User: How does a small helical binder grip a site where exposed hydrophobic strands lie beside polar, charged loops? The target is a cytosolic protein from Enterobacterales, possibly a single domain of it.

Target: MPPRDRKAFPNGRLSGGGHGQSGIKELELRDIEYNIEHTYPNGVRIGNIPNHASKGKRSGIGQSWFPEHWSDRDIENAGNAIWDSQNSTKIILPSGGTMASGNYGGVFIRVVKDPKGNGSIFPDNKIQP

Starting binder: SSGEKIYDLIDELLPLYQAKDYKKALKVANKFQKEVKKYFKAGGDPSHQIQMFINIAKELKPYIKKMLKKEKAAQ

The two are predicted to dock like this:
């Protein structure tokens, strides 16, 4: 079977997103190997994608996924809620990149945006309630 | 174990930075840098998330030092 370097998007890499069940379904549709190394009690899953464009996601626990029952809309709502919350830890880097972190729906979530506005919403790989 | 101290230190650093407690933030940023050096010296191979934290701290530390210098000059 030919290796499928992570080309979910035109730039030749699996870019932001893909942290929900729809991301796993897309991996399965494209016959891309992924491994779940651990599932936290809240349903957050961590693992890796050996053929990922990013080295840091190819092994170990470099990729996280929201609980299976979370829809893409749930994830988007969670990201917006964390970003808008007065209780989240929010930082703006000198470069203009941003990150907000907090709990939503029993999941500890990070929301990141680069200076160009490309963003990702993902569960933390280590810290879960 | 591998990378855990890096992880704990970034979670300590970011709230201090957000609160603009640059004196405490610098102390933690220095500890973070030391732990990153130990991590790589021991042959560490960072995950995507660990590398992201390394990059964030690398950007924050010079800025924190700059802001501390400004605060002292304003006293």
């Amino acid at each position: 079977m030919p290796p499928r370097d992570r080309k979910a998007f035109p730039n030749g890499r699996l870019s932001g997103g893909g942290h929900g069940q729809s991301g796993i379904k897309e991996l399965e549709l494209r016959d891309i190997e992924y491994n779940i190394e651990h599932t936290y009690p809240n349903g957050v899953r961590i693992g890796n994608i050996p053929n990922h464009a990013s080295k840091g996601k190819r092994s170990g626990i470099g990729q996280s996924w929201f609980p299976e029952h979370w829809s893409d809309r749930d994830i988007e709502n969670a990201g917006n809620a964390i970003w808008d919350s007065q209780n989240s830890t929010k930082i703006i880097l000198p470069s203009g990149g941003t990150m907000a972190s907090g709990n939503y729906g029993g999941v500890f979530i990070r929301v990141v945006k680069d200076p160009k506005g490309n963003g990702s919403i993902f569960p933390d790989n280590k810290i879960q309630p | 174990s591998s990378g855990e101290k890096i992880y704990d230190l970034i979670d300590e650093l970011l709230p201090l930075y957000q609160a603009k407690d640059y004196k405490k933030a610098l102390k933690v940023a220095n500890k973070f840098q030391k732990e990153v050096k130990k991590y790589f010296k021991a042959g560490g191979d960072p995950s995507h998330q660990i590398q992201m934290f390394i990059n964030i701290a690398k950007e924050l530390k010079p800025y924190i030092k700059k802001m501390l210098k400004k605060e002292k000059a304003a006293q």

Reply: It must cover the hydrophobic surface while finding partners for the polar groups it buries. All structures and binding effects here are computed, not measured. The reference is the best design so far, initially the starting binder, and every replacement is on the binder.

User: What about p.Asp8Pro, p.Tyr17Trp, p.Asp45Tyr and p.Glu59Phe together? Asp8 has no steady partner, while Tyr17 touches target Ile91 and Ile92, Asp45 pairs with target Lys55, and Glu59 hydrogen-bonds to target Ser95.

Reply: A large predicted loss, with no reliable placement. Proline may disrupt the first helix, and phenylalanine cannot make glutamate's hydrogen bonds, but no cause is isolated.

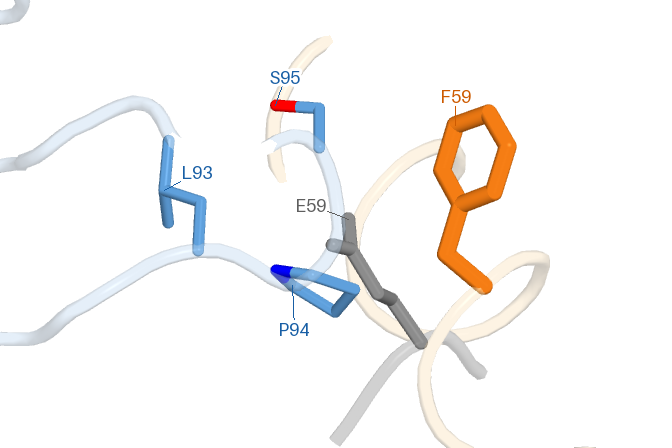
Here p.Glu59Phe appears near target Leu93, Pro94 and Ser95, with old side chains gray, new ones orange and target residues blue. These views use one predicted model apiece and draw its polar contacts as dashes; the text follows the consensus of the predictions, so the two can differ.

User: And p.Tyr7Phe? The tyrosine rests against target Lys126 and Ile127.

Reply: The predicted effect is negative. The binder shifts, bringing Phe7 to target Gly62 and Asn125, while binder Gln49 loses its hydrogen bond to target Asp124. That rearrangement may explain the cost.

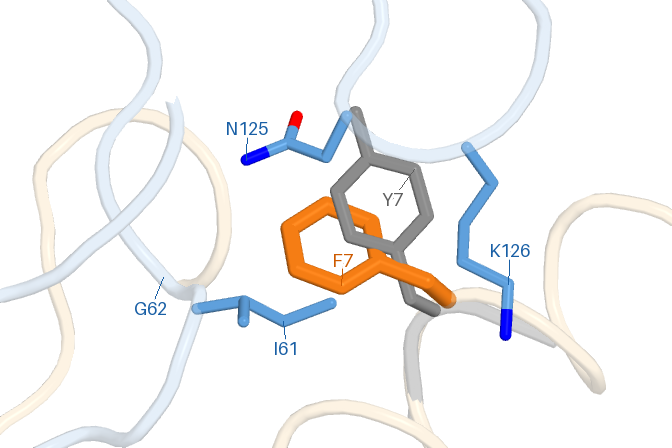
The old binder is overlaid on the new pose for p.Tyr7Phe, near target Gly62, Asn125 and Lys126.

User: Gln49 hydrogen-bonds to target Asp124 and the Asn125 backbone. What does p.Gln49Glu do?

Reply: It is predicted to be deleterious. The pose shifts, and Glu49 finds target His19, Ser120, Lys57 and Phe122. In this setting, the acid may be pushed away from target Asp124.

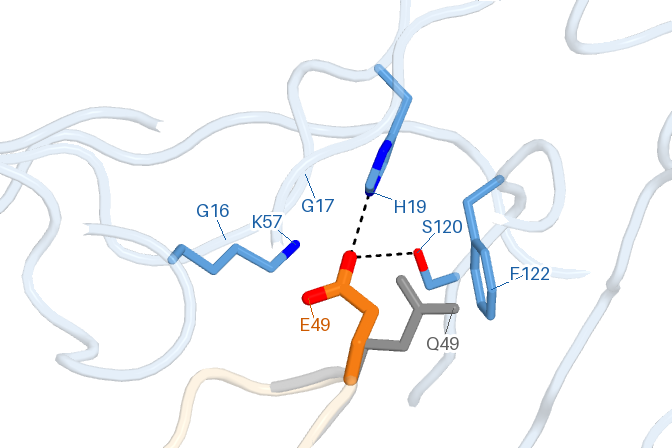
The old binder is overlaid on the new pose for p.Gln49Glu, near target His19, Lys57, Ser120 and Phe122.

User: What of p.Asp45Tyr alone, at the loop's salt bridge with target Lys55?

Reply: The predicted effect is strongly negative, and no dependable pose emerges. This arrangement may rely on the charge pair.

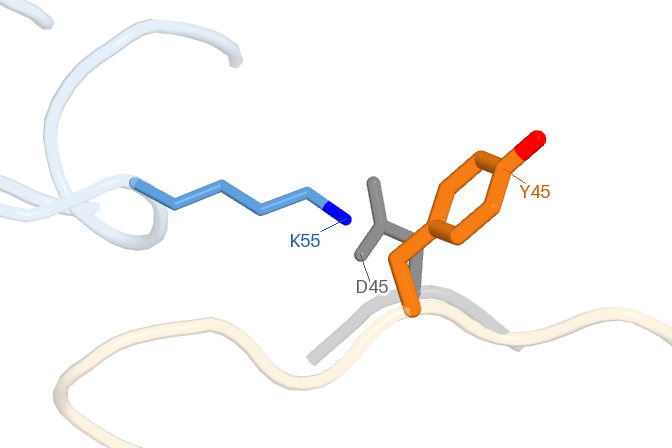
The p.Asp45Tyr variant is overlaid on the earlier pose beside target Lys55.

User: Suppose p.Asp45Tyr comes with p.His48Glu? His48 contacts target Gly56 and Lys57.

Reply: A predicted loss against the reference, though smaller than with tyrosine alone. Tyr45 leans on target Lys55, and Glu48 forms a salt bridge with target Lys57, perhaps partly compensating for the missing one.

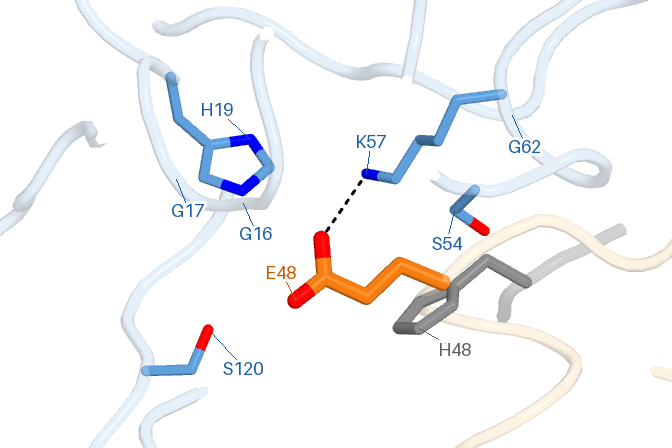
The p.His48Glu site appears with target His19, Ser54 and Lys57.

User: How about p.Pro15Asn with p.Glu59Asp? Pro15 touches target Thr89, and Glu59 lies along target Leu93, Pro94 and Ser95.

Reply: A large predicted gain makes this the reference. Asn15 has no steady partner, and Asp59 keeps the hydrogen bonds to target Ser95. The binder shifts, letting its Tyr7 hydrogen-bond to the target Gly62 backbone. Removing proline may relax the first helix, though neither replacement is tested alone.

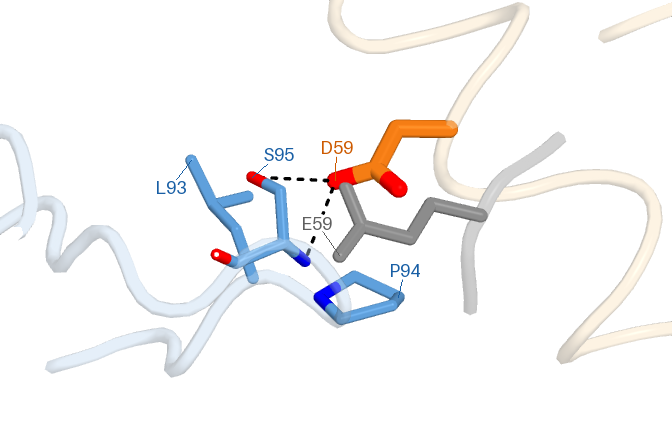
The p.Glu59Asp site faces target Leu93, Pro94 and Ser95.

User: Now p.His48Glu with p.Gln49Glu? His48 currently meets target Ser15 and Gly16, while Gln49 hydrogen-bonds to target Gly62, Ser64 and Asn125.

Reply: The pair is predicted to be strongly deleterious, leaving the pose uncertain. Adjacent acids may be costly to bury in this polar network.

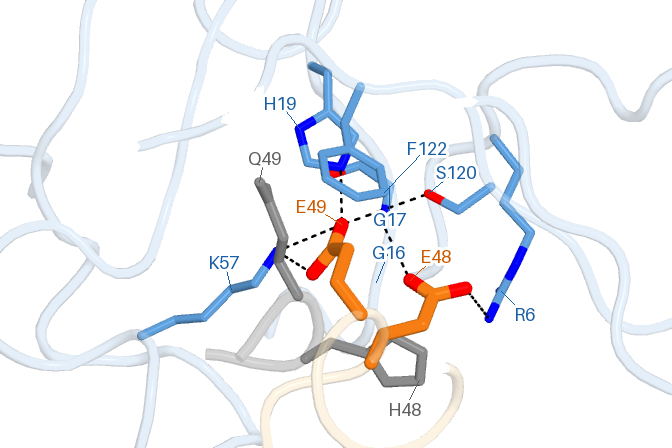
Both p.Gln49Glu and p.His48Glu appear near target His19, Lys57 and Ser120.

User: Consider p.Tyr7Phe, p.Gln49Glu, p.Phe53Ala and p.Asp59Glu. Tyr7 and Gln49 hydrogen-bond to target Gly62, Phe53 covers target Met99 and Phe122, and Asp59 holds target Ser95.

Reply: The predicted loss is large, without a trustworthy complex. Alanine would leave hydrophobic surface uncovered, but its share of the loss is unknown.

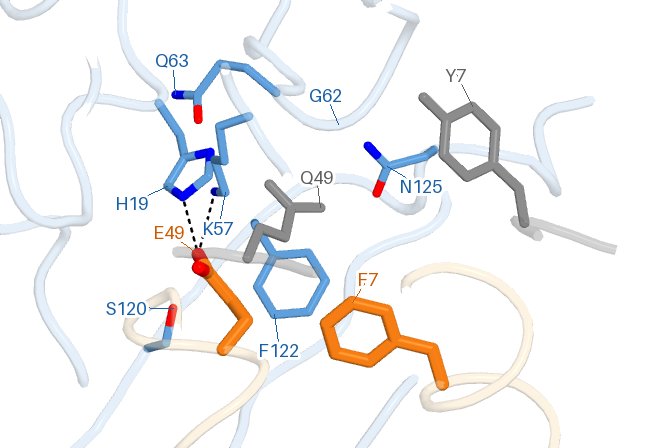
The p.Gln49Glu and p.Tyr7Phe sites appear with target Gly62, Phe122 and Asn125.

User: And just p.Gln49Glu with p.Asp59Glu, at those same contacts?

Reply: Again the predicted effect is strongly negative and the placement unresolved, so this loss does not require the aromatic replacements. Glutamate cannot donate glutamine's hydrogen bonds to target backbone carbonyls, which may matter in this background.

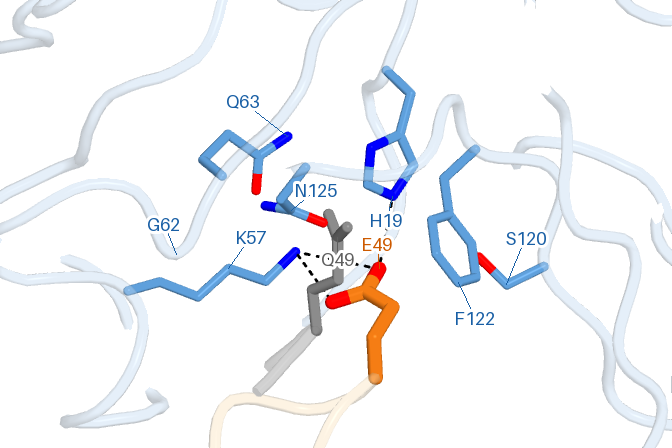
The p.Gln49Glu site appears among target Gly62, Gln63, Phe122 and Asn125.

User: What about p.Tyr7Phe, p.Asp45Tyr, p.Met52Ile and p.Asp59Glu? Tyr7 and Asp59 sit as before, Asp45 now hydrogen-bonds to target Ser54, Ser59 and Gly60, and Met52 touches target Val112 and Phe122.

Reply: This set is predicted to be beneficial and becomes the reference. Phe7 stays against target Gly62 and Asn125, Ile52 keeps methionine's partners, and Glu59 reaches target Leu93. Tyr45 retains the backbone bonds and meets target Arg13. Tyrosine may be tolerated because position 45 no longer supplies a salt bridge, but credit belongs to the whole set.

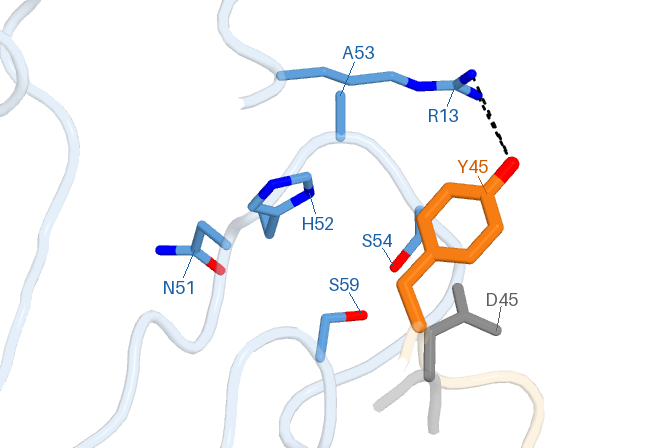
The p.Asp45Tyr site appears with target Arg13, Ser54 and Ser59.

User: From those positions, against target Arg13 and the Val112 and Phe122 patch, what do p.Tyr45Trp and p.Ile52Lys do?

Reply: They bring a large predicted loss. Trp45 only grazes target Ile49, and Lys52 hardly reaches target Val112 and Ser120. A charge probably suits that hydrophobic patch poorly, though tryptophan's bulk could also contribute.

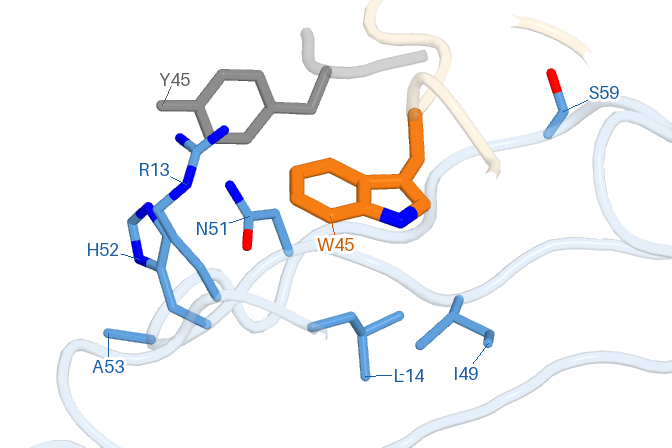
The p.Tyr45Trp site appears with target Arg13, Ile49 and His52.

User: Take p.Ser2Arg, p.Gln18Lys, p.Gln49His and p.Tyr63Leu. Ser2 brushes target Glu37 and Ile61, Gln18 hydrogen-bonds to the target Lys90 backbone, Gln49 to target Gly62, Ser64 and Asn125, and Tyr63 lies against target Pro94.

Reply: The predicted effect is strongly negative, with no credible pose. Histidine may fit the polar network badly, and Lys18 may repel target Lys90, but these possibilities cannot be separated.

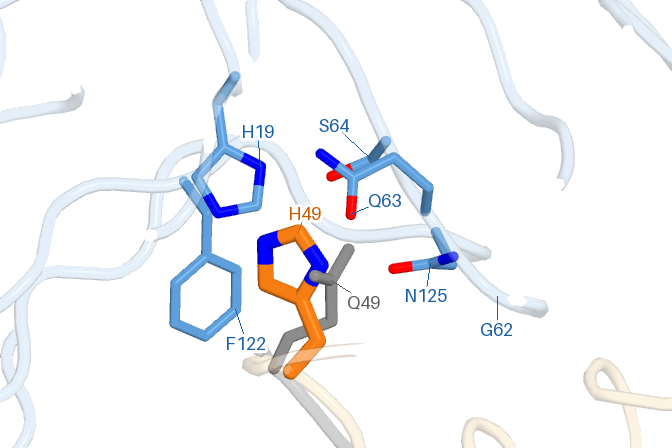
The p.Gln49His variant is overlaid on the earlier pose near target Gly62, Ser64 and Asn125.

User: What happens with p.Glu59Ser? Glu59 touches target Leu93 and Pro94 and hydrogen-bonds to target Ser95.

Reply: It is predicted to be strongly deleterious. Serine keeps only faint contact with that loop. Aspartate and glutamate both bond to target Ser95's backbone and side chain, suggesting that a carboxylate's reach and acceptor oxygens matter.

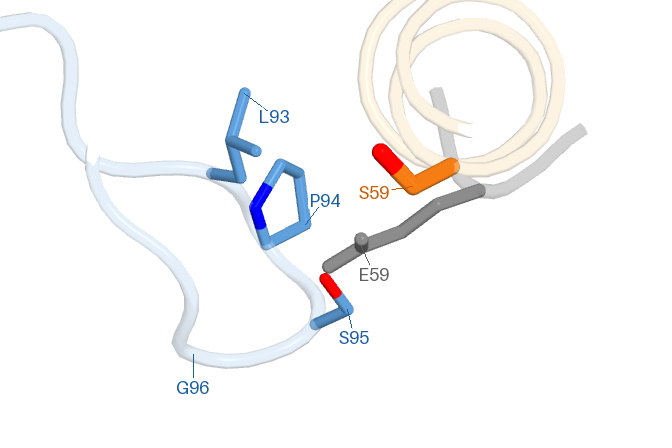
The p.Glu59Ser site faces target Leu93, Pro94 and Ser95.

User: And p.Ser1Gly, p.Gln18Asp, p.Gly44Asn and p.Leu60Ile? Ser1 has no steady partner, Gln18 bonds to target Lys90, Gly44 skims target Arg58 and Ser59, and Leu60 touches target Pro94.

Reply: A large predicted loss, in a different pose. Ile60 meets target Ile91 and Leu93, while the other new residues make only marginal contact. Asp18 may be too short for the backbone bond, though the rearrangement obscures the cause.

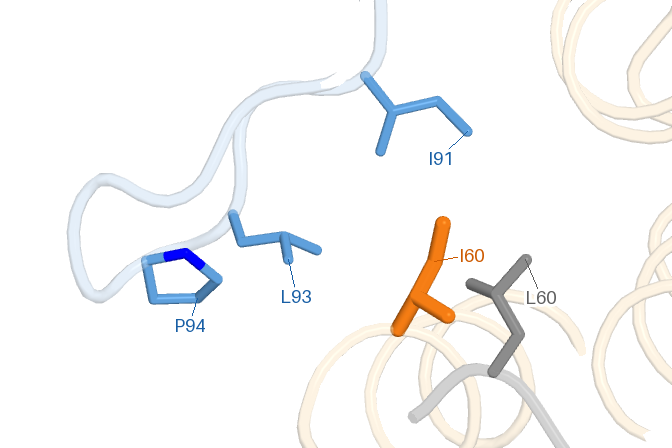
The p.Leu60Ile site appears with target Ile91, Leu93 and Pro94.

User: What does p.Gln49Glu do in this reference, where Gln49 bonds to target Gly62, Ser64 and Asn125?

Reply: Here the predicted effect is positive, and the variant becomes the reference. Glu49 hydrogen-bonds to target Ser64's backbone and side chain and lies against target Phe122 and Asn125. Binder Ser2, Glu4 and Phe7 gain contact with target Ile61. Given glutamate's earlier losses, the replacements at binder positions 7, 45 and 52 may position it more favorably.

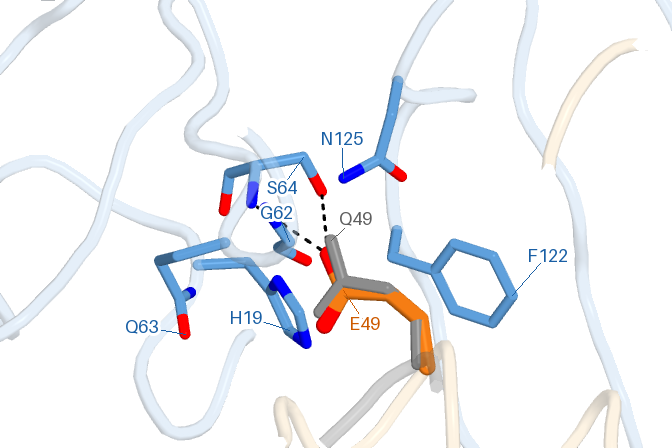
The p.Gln49Glu site appears with target Ser64, Phe122 and Asn125.

User: What about p.Lys24Arg, on the second helix with no steady target contact?

Reply: It is predicted to be neutral, so the reference stands. Arginine also has no steady partner and preserves the charge, which probably explains this.

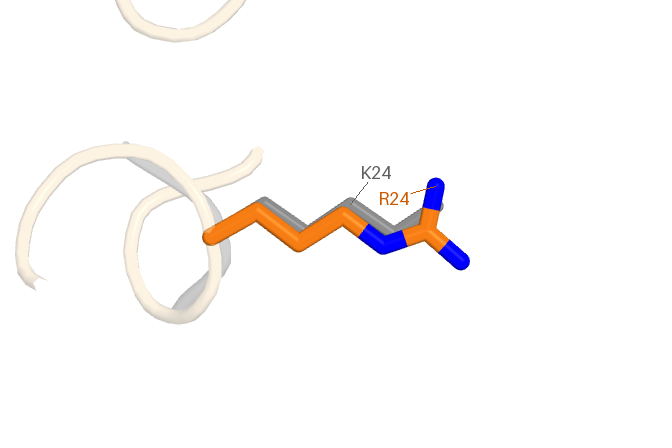
The p.Lys24Arg site has no target residue close enough to draw.

User: And p.Ser1Asp with p.His48Thr? Ser1 lacks a steady partner, while His48 hydrogen-bonds to target Ser120.

Reply: The predicted loss is large. Asp1 remains unengaged, and Thr48 touches target Gly16 and His19 instead. Losing the histidine's hydrogen bond is a likely cause, though not isolated.

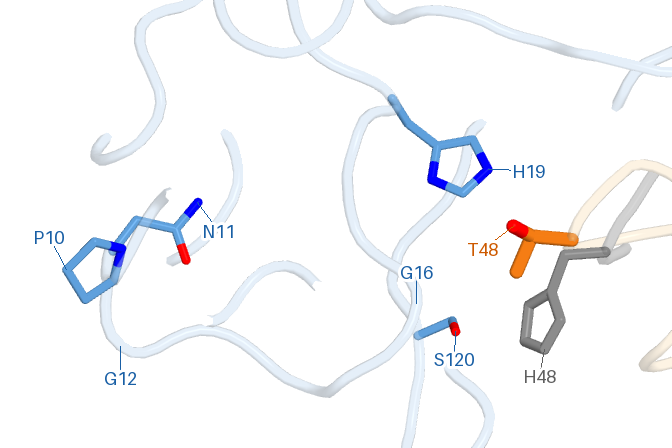
The p.His48Thr site appears with target Gly16, His19 and Ser120.

User: What about p.Gly43Phe, p.Ser47Tyr, p.Glu49Arg and p.Phe53Met? Gly43, Ser47 and Glu49 hydrogen-bond to target Ser59, Gly62 and Ser64 respectively, and Phe53 covers target Met99, Arg110 and Phe122.

Reply: Together they are predicted to be strongly deleterious, with no well-defined pose. Bulky rings may crowd the binder's loop, and arginine reverses the charge beside target Ser64.

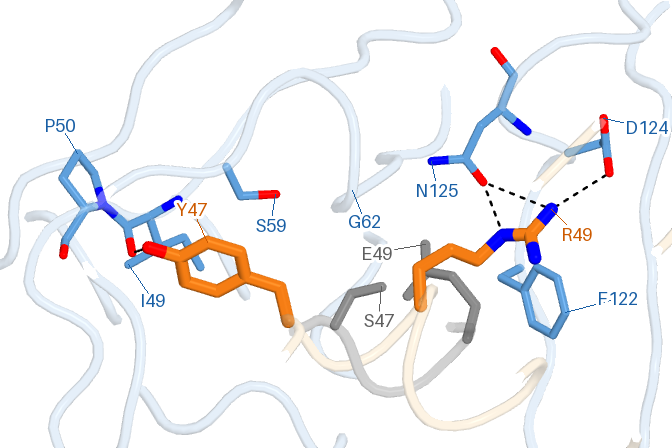
The p.Glu49Arg and p.Ser47Tyr sites appear with target Gly62, Phe122 and Asn125.

User: Which design is best overall, and what does this target want?

Reply: The best carries p.Tyr7Phe, p.Pro15Asn, p.Asp45Tyr, p.Gln49Glu and p.Met52Ile, with position 59 back at glutamate. It shows a large predicted gain over the start and a confidently modelled interface.

Final binder: SSGEKIFDLIDELLNLYQAKDYKKALKVANKFQKEVKKYFKAGGYPSHEIQIFINIAKELKPYIKKMLKKEKAAQ

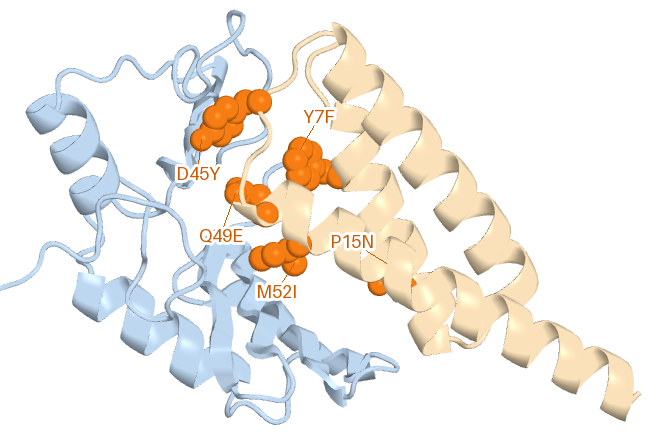
The whole final complex shows the target in pale blue, the binder in pale orange and side chains that differ from the start as orange spheres.

The predictions favor hydrophobic binder residues over the target's strands: Leu14 and Tyr17 on Ile91, Ile52 on Val112, Phe53 on Met99 and Phe122, and Ile56 on Leu93. Several of these are never varied alone, so their support is mainly structural.

Around them, the predictions favor a carboxylate at binder position 59 for target Ser95, histidine at 48 for target Ser120, and glutamine at 18 for the target Lys90 backbone. Small binder residues at 43 and 47 bond to the target loop around Ser59 and Gly62. Binder Phe7 and Tyr45 fit along that loop and Glu49 holds target Ser64, but these are favored only in context, since each brings a predicted loss alone in the starting binder.

The predictions argue against serine at binder position 59 and, less certainly, against lysine at 52, a small residue at 53, threonine at 48 and bulky rings at 43 and 47.